The target is the abortive phage infection protein from Bifidobacterium.

Target sequence: MGRHDKPKSLKRSRGNRKEKTVIALFTEGEVTEVEYFNAIRRLPAIRERFRLDIEDLHGAPSKLMKAAIHMKRADKEVDQCWCVFDVEWPKSNPKAHHPGVEDVLRDADGRKGIECAVSNPTFELWLILHHKLERRALLNEKAEDERHQLDGSKGKSLDGVRGKIRYDGDWYVGNVSTACRNALKLNQLHENNANRFPENNPSSSVAHLMQVLGLDC

Starting binder, a 71-residue minibinder: NREKLRRRYRFLSRKLIILWVNNEELYKKYHDKVFSLAAAYQENRGKDEKKAEEVLDKLEKLLEKMEKEDQ

The predicted pose of the binder on its target:
């Protein structure tokens, strides 16, 4: 009895969930940022559906954008490239310093499959949003201090790494929904200025990347 | 196997991109040739693995040439 009425190759291909969405993240490469995205990548729901390639470039937003443009052209398997960067408000020079943040955002708007996830002032603000709604405009150093205090209040040792606070990436990725809701609330509080860089402090569009990854946002 | 060629291609692509973002003159000089080889790899992968590997060998040699010129 032949079951030949079923095309063998088509049935086997349809029965396999092997086609993952490929996302390349280009980041400035801070340890906390890389560890966070590695924790996201390890989630079973993420691993099942996505290949998340994290590229640590240690460069300005314009460098990240150039890399994304080249990657999209070079590798047809890459579905999206995301440039992950900060606006920055350093205490020593409180003006927003990443020249060309607006230029990079305009460049991304014109390019299918290239997106930006921007944190204002820094990625530390995105981490703070996992704990609470932070409404105050912050300098870089204040955001870092506040994040360290919030992690410390959970009983984590401050002596684990000299000069650096070890954080629990698994706790953070378990609280992504909270961070996303807080990021949306910040946009609402900014009203018409939610996309006015650099003045939209505090904010983070890392929440948009989490939505693309299908996390509950 | 095919997964090995994918990893190799991704490694080579990543190195090329890092090189180019740090050296615009190398991008201007070599991008056409690199993208031609990239297209040839994509054409042959999953179909003619030996040819795909030969294309990656050429791409690797081109990367080595660019790295030398970057110094």
């Amino acid at each position: 009895m032949g079951r030949h009425d079923k095309p063998k190759s088509l049935k086997r291909s349809r029965g396999n969930r092997k086609e993952k969405t490929v996302i390349a993240l280009f980041t400035e490469g801070e340890v906390t940022e890389v560890e966070y995205f590695n924790a996201i990548r390890r989630l079973p729901a993420i691993r099942e559906r996505f290949r998340l390639d994290i590229e640590d470039l240690h460069g300005a937003p314009s460098k990240l954008m150039k890399a994304a443009i080249h990657m999209k052209r070079a590798d047809k398997e890459v579905d999206q490239c995301w440039c992950v960067f900060d606006v920055e408000w350093p205490k020593s020079n409180p003006k927003a310093h990443h020249p060309g943040v607006e230029d990079v955002l305009r460049d991304a708007d014109g390019r299918k499959g290239i997106e930006c996830a921007v944190s204002n002032p820094t990625f530390e603000l995105w981490l703070i949003l996992h704990h609470k709604l932070e409404r105050r405009a912050l300098l870089n150093e204040k955001a870092e201090d506040e994040r360290h205090q919030l992690d410390g209040s959970k009983g984590k040792s401050l002596d684990g790494v000299r000069g650096k606070i070890r954080y629990d990436g698994d706790w953070y990725v378990g609280n992504v929904s909270t961070a996303c809701r807080n990021a949306l609330k910040l946009n609402q509080l900014h009203e018409n200025n939610a996309n006015r860089f650099p003045e939209n402090n505090p904010s983070s569009s890392v929440a948009h990347l989490m939505q693309v990854l299908g996390l509950d946002c | 196997n095919r997964e090995k060629l994918r990893r190799r291609y991704r490694f080579l692509s990543r190195k090329l991109i890092i090189l180019w973002v740090n050296n615009e003159e190398l991008y201007k000089k070599y991008h056409d040739k690199v993208f031609s080889l990239a297209a040839a790899y994509q054409e042959n992968r999953g179909k003619d693995e030996k040819k795909a590997e030969e294309v990656l060998d050429k791409l690797e040699k081109l990367l080595e040439k660019m790295e030398k010129e970057d110094q």

Every structure and binding effect described here is predicted by computation, not measured.

Round 1 gives the binder phenylalanine in place of both Tyr9 and Arg10, aspartate in place of Asn22 and tryptophan in place of Phe35. It comes out behind the starting design in the prediction. Position 9 loses its hydrogen bond to the backbone of target Ala74, and position 10 trades salt bridges with target Asp53, Asp75 and Glu77 for packing on Asp53 and Met71. Binder Asp22 pairs with target Lys63, and Trp35 keeps its predecessor's contacts. No single mutation can be blamed, and the starting design remains the incumbent.

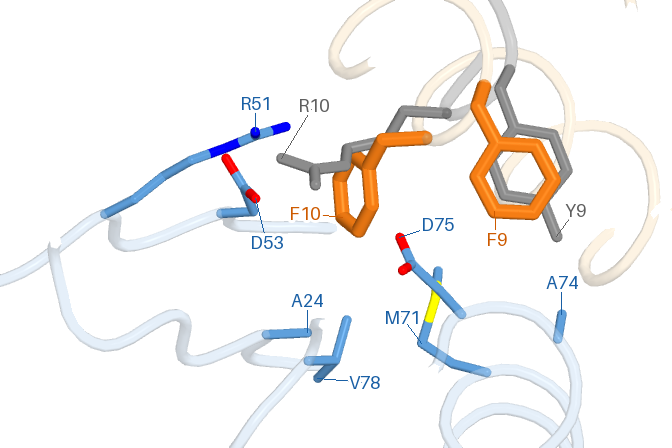
Phenylalanine in place of binder Tyr9 and Arg10 near target Asp53, Met71, Ala74 and Asp75, with old side chains gray, new ones orange and target residues blue. Each close-up shows one of several predicted models, with close polar atoms joined by dashes; the text goes by what most predictions agree on, which may be fewer bonds.

Round 2 puts aspartate in place of Val21, and the binder is far less likely to bind, by the model. The valine, on the first helix, rests against target Lys63, Lys66 and Ala67, whereas the variant cannot be placed reliably. Despite the nearby lysines, a carboxylate probably suits this spot poorly, since their hydrocarbon stems and the alanine offer a nonpolar surface.

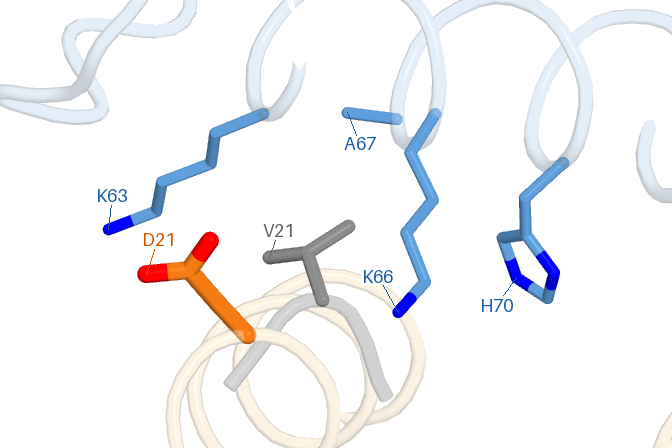
Aspartate in place of binder Val21, with target Lys63, Lys66, Ala67 and His70.

With tyrosine in place of the binder's Arg10, round 3 comes out about level in the prediction. The arginine forms salt bridges with target Asp53, Asp75 and Glu77 but lies close to the like-charged Arg51. Tyrosine instead lies against target Asp53 and Met71 and hydrogen-bonds to Glu55. New contacts and relief from repulsion may offset the lost salt bridges. The incumbent keeps Arg10.

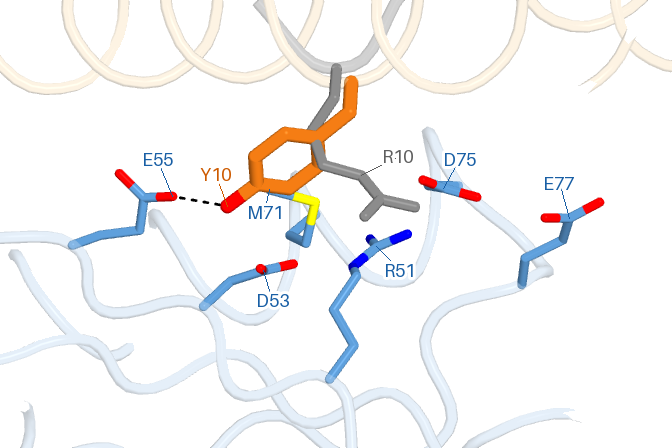
Tyrosine in place of binder Arg10, among target Arg51, Asp53, Glu55 and Met71.

Round 4 places tryptophan in place of Tyr9, and the binder is predicted to bind far more tightly. Both rings reach from the first helix to target Ala74 and Asp75, but the hydrogen bond moves from the Ala74 backbone to Asp75. The larger indole plausibly covers this helix end better while offering its NH to the aspartate. This variant becomes the incumbent, carrying Trp9 forward.

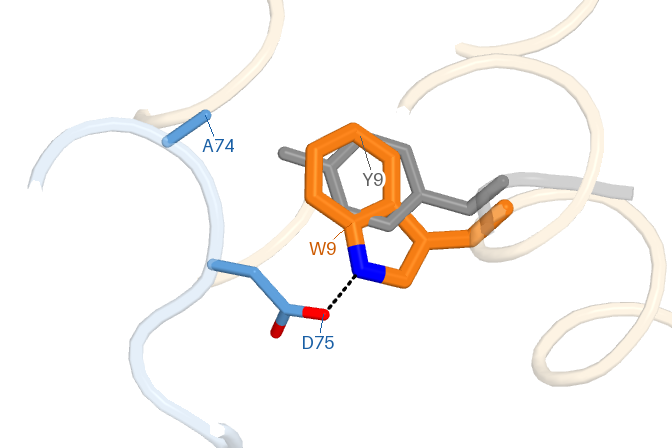
Tryptophan in place of binder Tyr9, beside target Ala74 and Asp75.

Round 5 alters the binder's second helix, with glutamine in place of Glu24, alanine in place of Tyr27, leucine in place of Phe35 and serine in place of Gln42. The prediction puts it far behind the incumbent. The Glu24 salt bridge to target Lys66 disappears, as do the packing of Tyr27 on target His70 and the Gln42 hydrogen bond to target Asp75. Leu35 reaches target Arg73 but no longer Ala74. Together these losses suggest that the second helix provides substantial support.

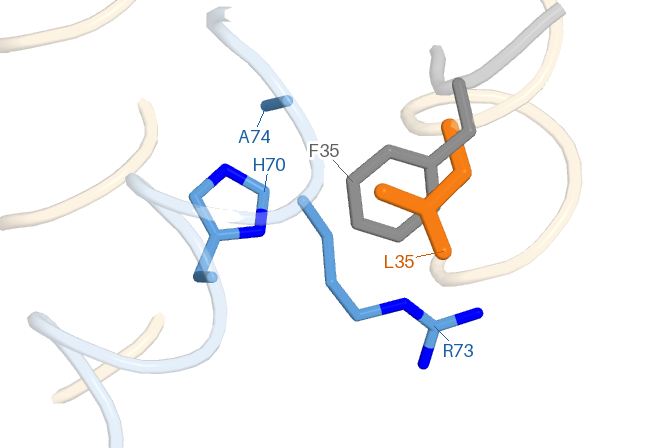
Leucine in place of binder Phe35, with target His70, Arg73 and Ala74.

In round 6 the binder has glutamate in place of Arg10, valine in place of Ile17, leucine in place of Asn22 and isoleucine in place of Phe35. By the model, it is much less likely to bind. In the incumbent, Ile17 sits on target Ala67, His70 and Met71, Asn22 hydrogen-bonds to target Lys63, and Phe35 covers target Arg73 and Ala74. The variant has no dependable pose, so reduced packing and a negative charge near the target's acidic residues are only possible causes.

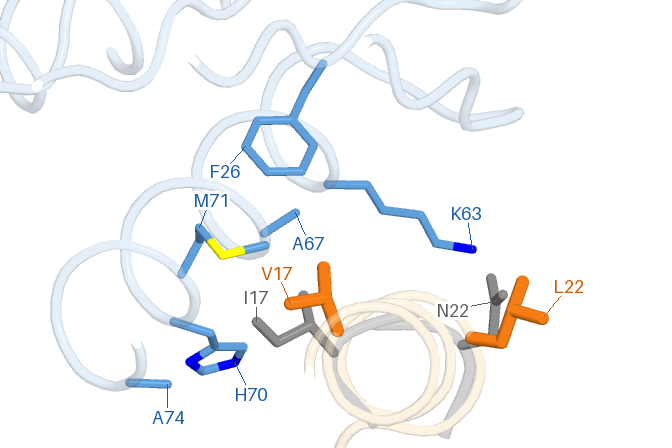
Valine in place of binder Ile17 and leucine in place of Asn22, overlaid on the earlier design's pose near target Lys63, Ala67, His70 and Met71.

Round 7, with isoleucine in place of the binder's Val21, is predicted to bind far more weakly. The side chain leaves target Lys66 and Ala67 for Leu57, which binder Ile18 stops touching. Binder Arg10 gains salt bridges with target Asp53 and Glu55, evidently without compensating. The extra carbon may disturb how the helix sits, although the contacts do not fully explain so large a drop.

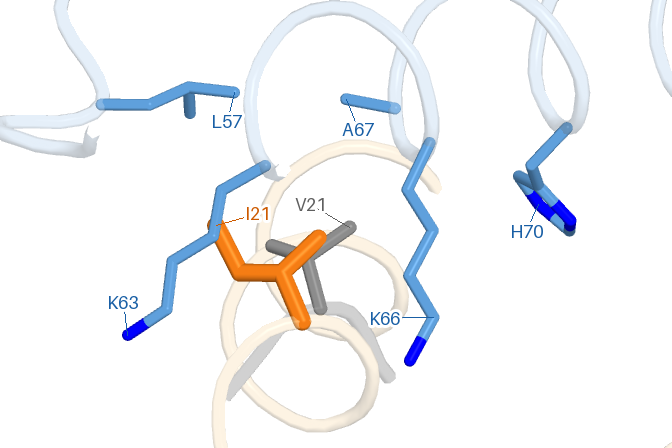
Isoleucine in place of binder Val21, with target Leu57, Lys63, Lys66 and Ala67.

Methionine in place of the binder's Ala38 leaves round 8 behind in the prediction. The alanine, on the second helix, only grazes target Ala74. Methionine packs against it, and binder Gln42 gains a hydrogen bond to the Ala74 backbone. These added contacts do not account for the poorer result.

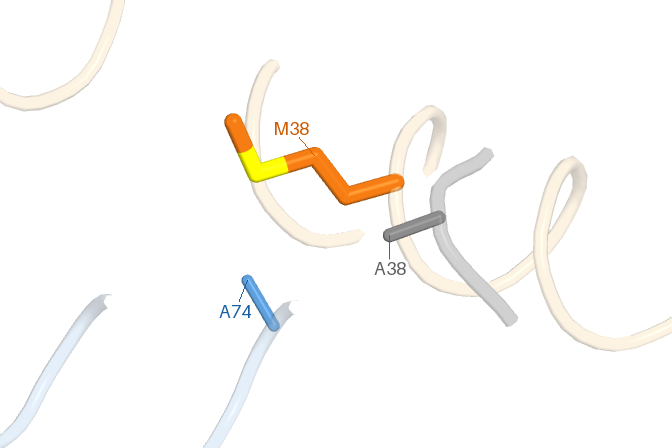
Methionine in place of binder Ala38, next to target Ala74.

Round 9 combines threonine in place of Ile18, phenylalanine in place of Tyr27, arginine in place of Phe35 and phenylalanine in place of Arg45. This binder comes out far behind in the prediction, with no trustworthy placement on the target. The mutations alter side chains that rested on target Leu57, His70, Arg73 and Ala74, and remove the salt-bridge partner of target Glu77. Arg35 might also be repelled by target Arg73, but the effects cannot be separated.

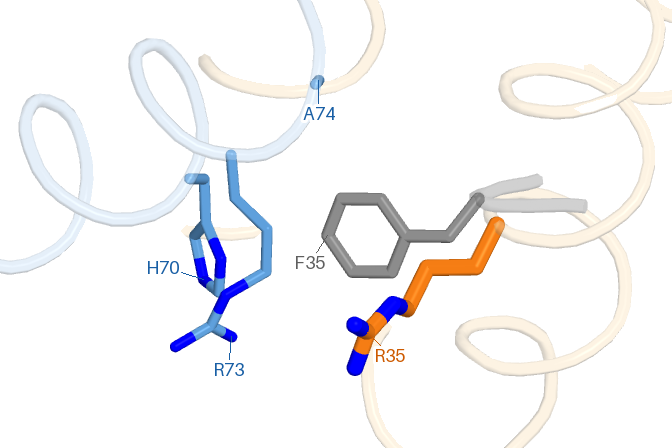
Arginine in place of binder Phe35, with target His70, Arg73 and Ala74.

Round 10 gives the binder lysine in place of Arg14, methionine in place of Tyr27, glutamate in place of Gln42 and glutamine in place of Arg45. Binding is far less likely, by the model, and the pose is again uncertain. The incumbent pairs Arg14 with target Asp53 and Glu55, Gln42 with target Asp75, and Arg45 with target Glu77. Removing a positive charge and adding a negative one plausibly spoils the match to this acidic surface.

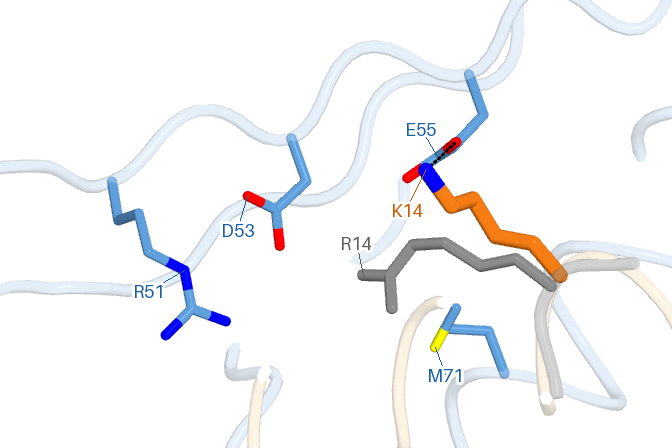
Lysine in place of binder Arg14, with target Arg51, Asp53, Glu55 and Met71.

Round 11 has only tyrosine in place of the binder's Arg14, and it is predicted to bind much more weakly. The arginine forms salt bridges with Asp53 and Glu55 on a target strand and leans on target Met71; tyrosine keeps just the packing on Glu55. Binder Arg10 picks up target Asp53, but Val21 loses target Ala67 and Asn22 loses its hydrogen bond to target Lys63. A long cation at position 14 appears to help anchor the first helix.

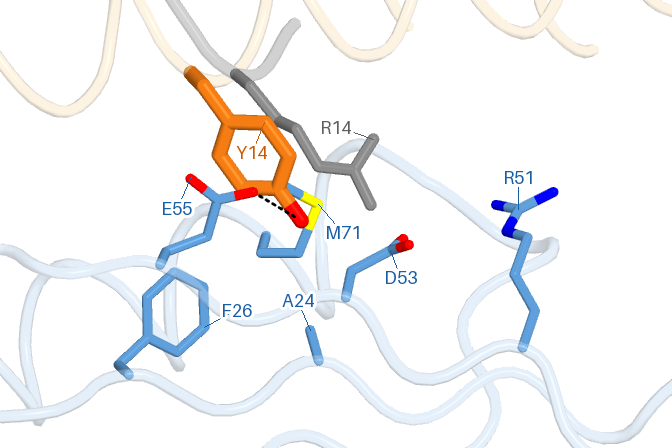
Tyrosine in place of binder Arg14, near target Arg51, Asp53, Glu55 and Met71.

With histidine in place of the binder's Glu24, round 12 comes out behind in the prediction. The glutamate forms a salt bridge with target Lys66, while the largely neutral histidine makes no lasting contact. The lost charge pair is the likely cause.

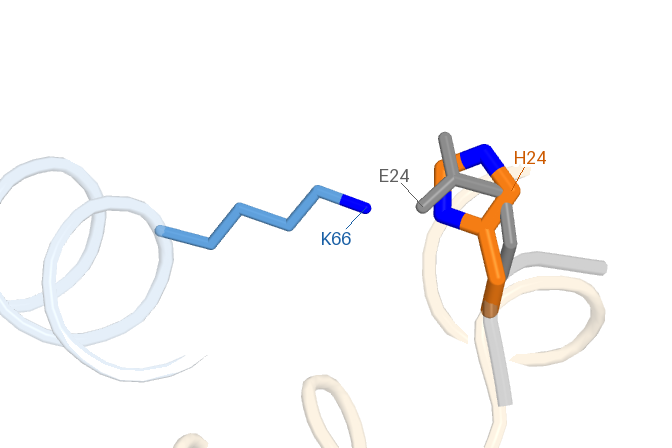
Histidine in place of binder Glu24, with target Lys66.

Round 13 puts methionine in place of the binder's Trp20 and comes out ahead in the prediction. The tryptophan, on the first helix, lies against target His70. Methionine has no consistent contact with the target, but binder Phe35 now reaches His70. Removing the bulky indole may let the second helix settle closer. The variant, with Trp9 and Met20, becomes the incumbent.

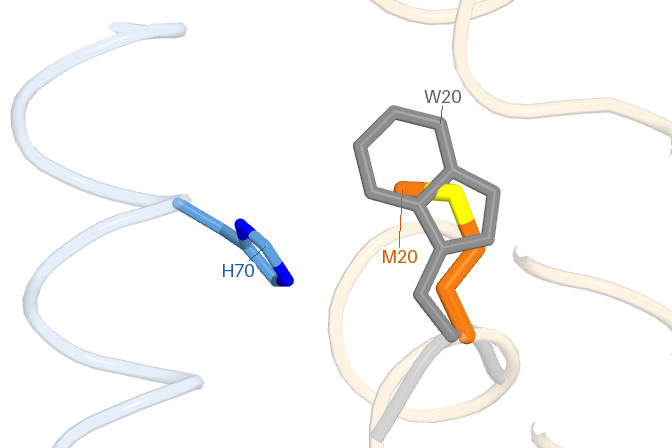
Methionine in place of binder Trp20, with target His70.

Arginine in place of Ile17, in round 14, yields a binder predicted to bind more weakly. Like the isoleucine, it packs against target His70 and Met71, and it adds contact with Ala67 and a salt bridge to Glu55. However, binder Arg14 loses target Asp53 and Met71, and binder Ile18 loses target Leu57. The new arginine may compete with Arg14 for the acidic strand.

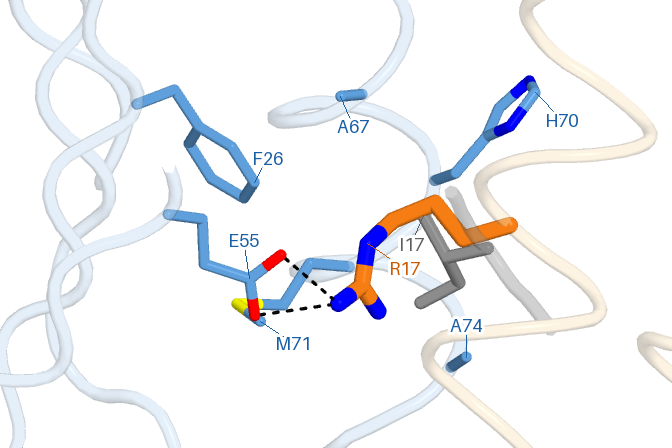
Arginine in place of binder Ile17, among target Glu55, Ala67, His70 and Met71.

Round 15 carries isoleucine in place of Val21, glutamine in place of Glu24, phenylalanine in place of Tyr27 and valine in place of Arg45. The model makes this binder less likely to bind than the incumbent. Unlike in round 7, Ile21 retains the valine's contacts, here target Lys63, Lys66 and Ala67. Phe27 keeps target His70 and adds Lys66. Position 24 loses a glancing contact with target Lys66, and loop position 45 loses its salt bridge to target Glu77, a plausible cause that is not tested alone.

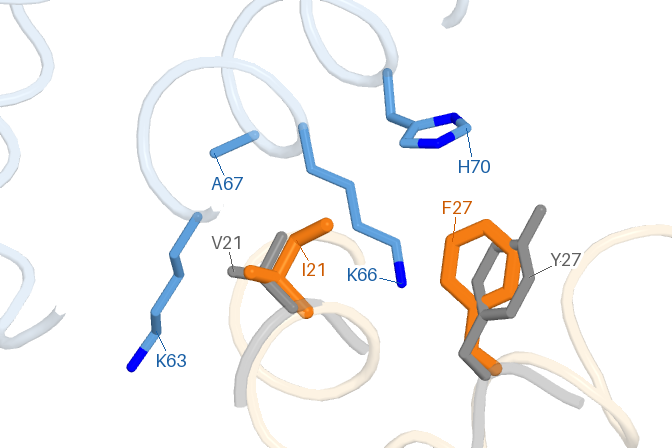
Isoleucine in place of binder Val21 and phenylalanine in place of Tyr27, with target Lys63, Lys66, Ala67 and His70.

Round 16 changes the binder's first helix, with arginine in place of Ser13, tyrosine in place of both Ile17 and Ile18, and glutamine in place of Asn22. It is predicted to bind more tightly. Where serine made no stable contact, Arg13 forms salt bridges with target Asp53, Glu55 and Asp75 and rests on Met71, despite the nearby Arg51. Tyr17 keeps target His70 and Met71, adding Ala67 and a hydrogen bond to His70. Tyr18 covers target His58 as well as Leu57, and Gln22 hydrogen-bonds to their backbone instead of to Lys63.

The pose also shifts. Binder Arg14 exchanges target Asp53 for Asp56 and the Ile54 backbone, Arg6 loses its salt bridge to target Glu77, and Trp9 leaves target Ala74. The gain belongs to the four mutations as a group, and all are kept.

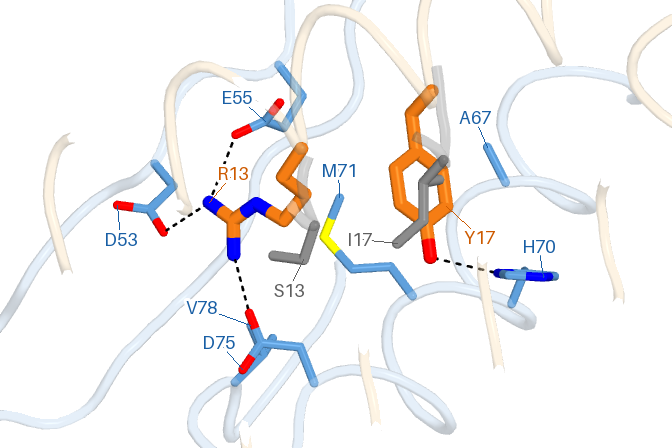
Tyrosine in place of binder Ile17 and arginine in place of Ser13, with target Asp53, Glu55, His70, Met71 and Asp75.

The round 16 design is the best overall, far ahead of the starting binder in the prediction and with a confidently modelled interface. It carries Trp9, Arg13, Tyr17, Tyr18, Met20 and Gln22.

Final binder: NREKLRRRWRFLRRKLYYLMVQNEELYKKYHDKVFSLAAAYQENRGKDEKKAEEVLDKLEKLLEKMEKEDQ

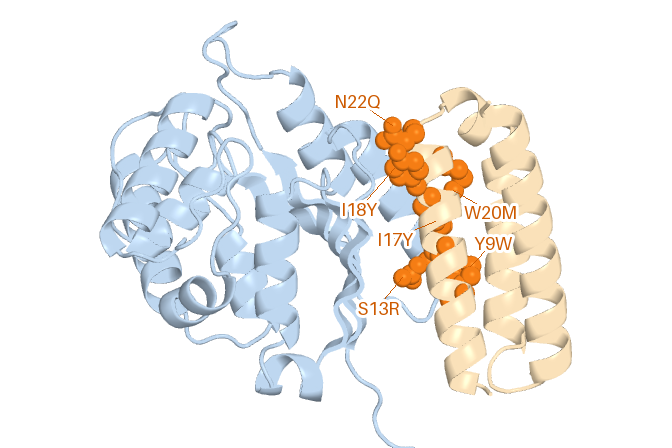
The whole final complex, with the target pale blue, the binder pale orange and side chains that differ from the start as orange spheres.

The predictions favor a binder that meets the target's acidic residues (Asp53, Glu55, Asp56 and Asp75) with arginines at positions 13 and 14, and with a tryptophan at 9 that hydrogen-bonds to Asp75. They also favor a small nonpolar valine at 21 and a glutamate at 24 facing target Lys63 and Lys66. Tyrosine at 17 suits the target's Ala67, His70 and Met71 patch, while tyrosine at 18 and glutamine at 22 suit its Leu57 and His58 loop, though these and Arg13 are supported only as a set. Combined mutations likewise argue for keeping the binder's aromatic Tyr27 and Phe35 against the target helix, Gln42 at target Asp75 and Arg45 near target Glu77.

In the binder, the predictions disfavor aspartate or isoleucine at 21, tyrosine at 14, arginine at 17, histidine at 24 and methionine at 38, while position 10 tolerates tyrosine. More contact is not always better in the model: at position 20, a methionine without steady contact is preferred to a tryptophan that touches the target.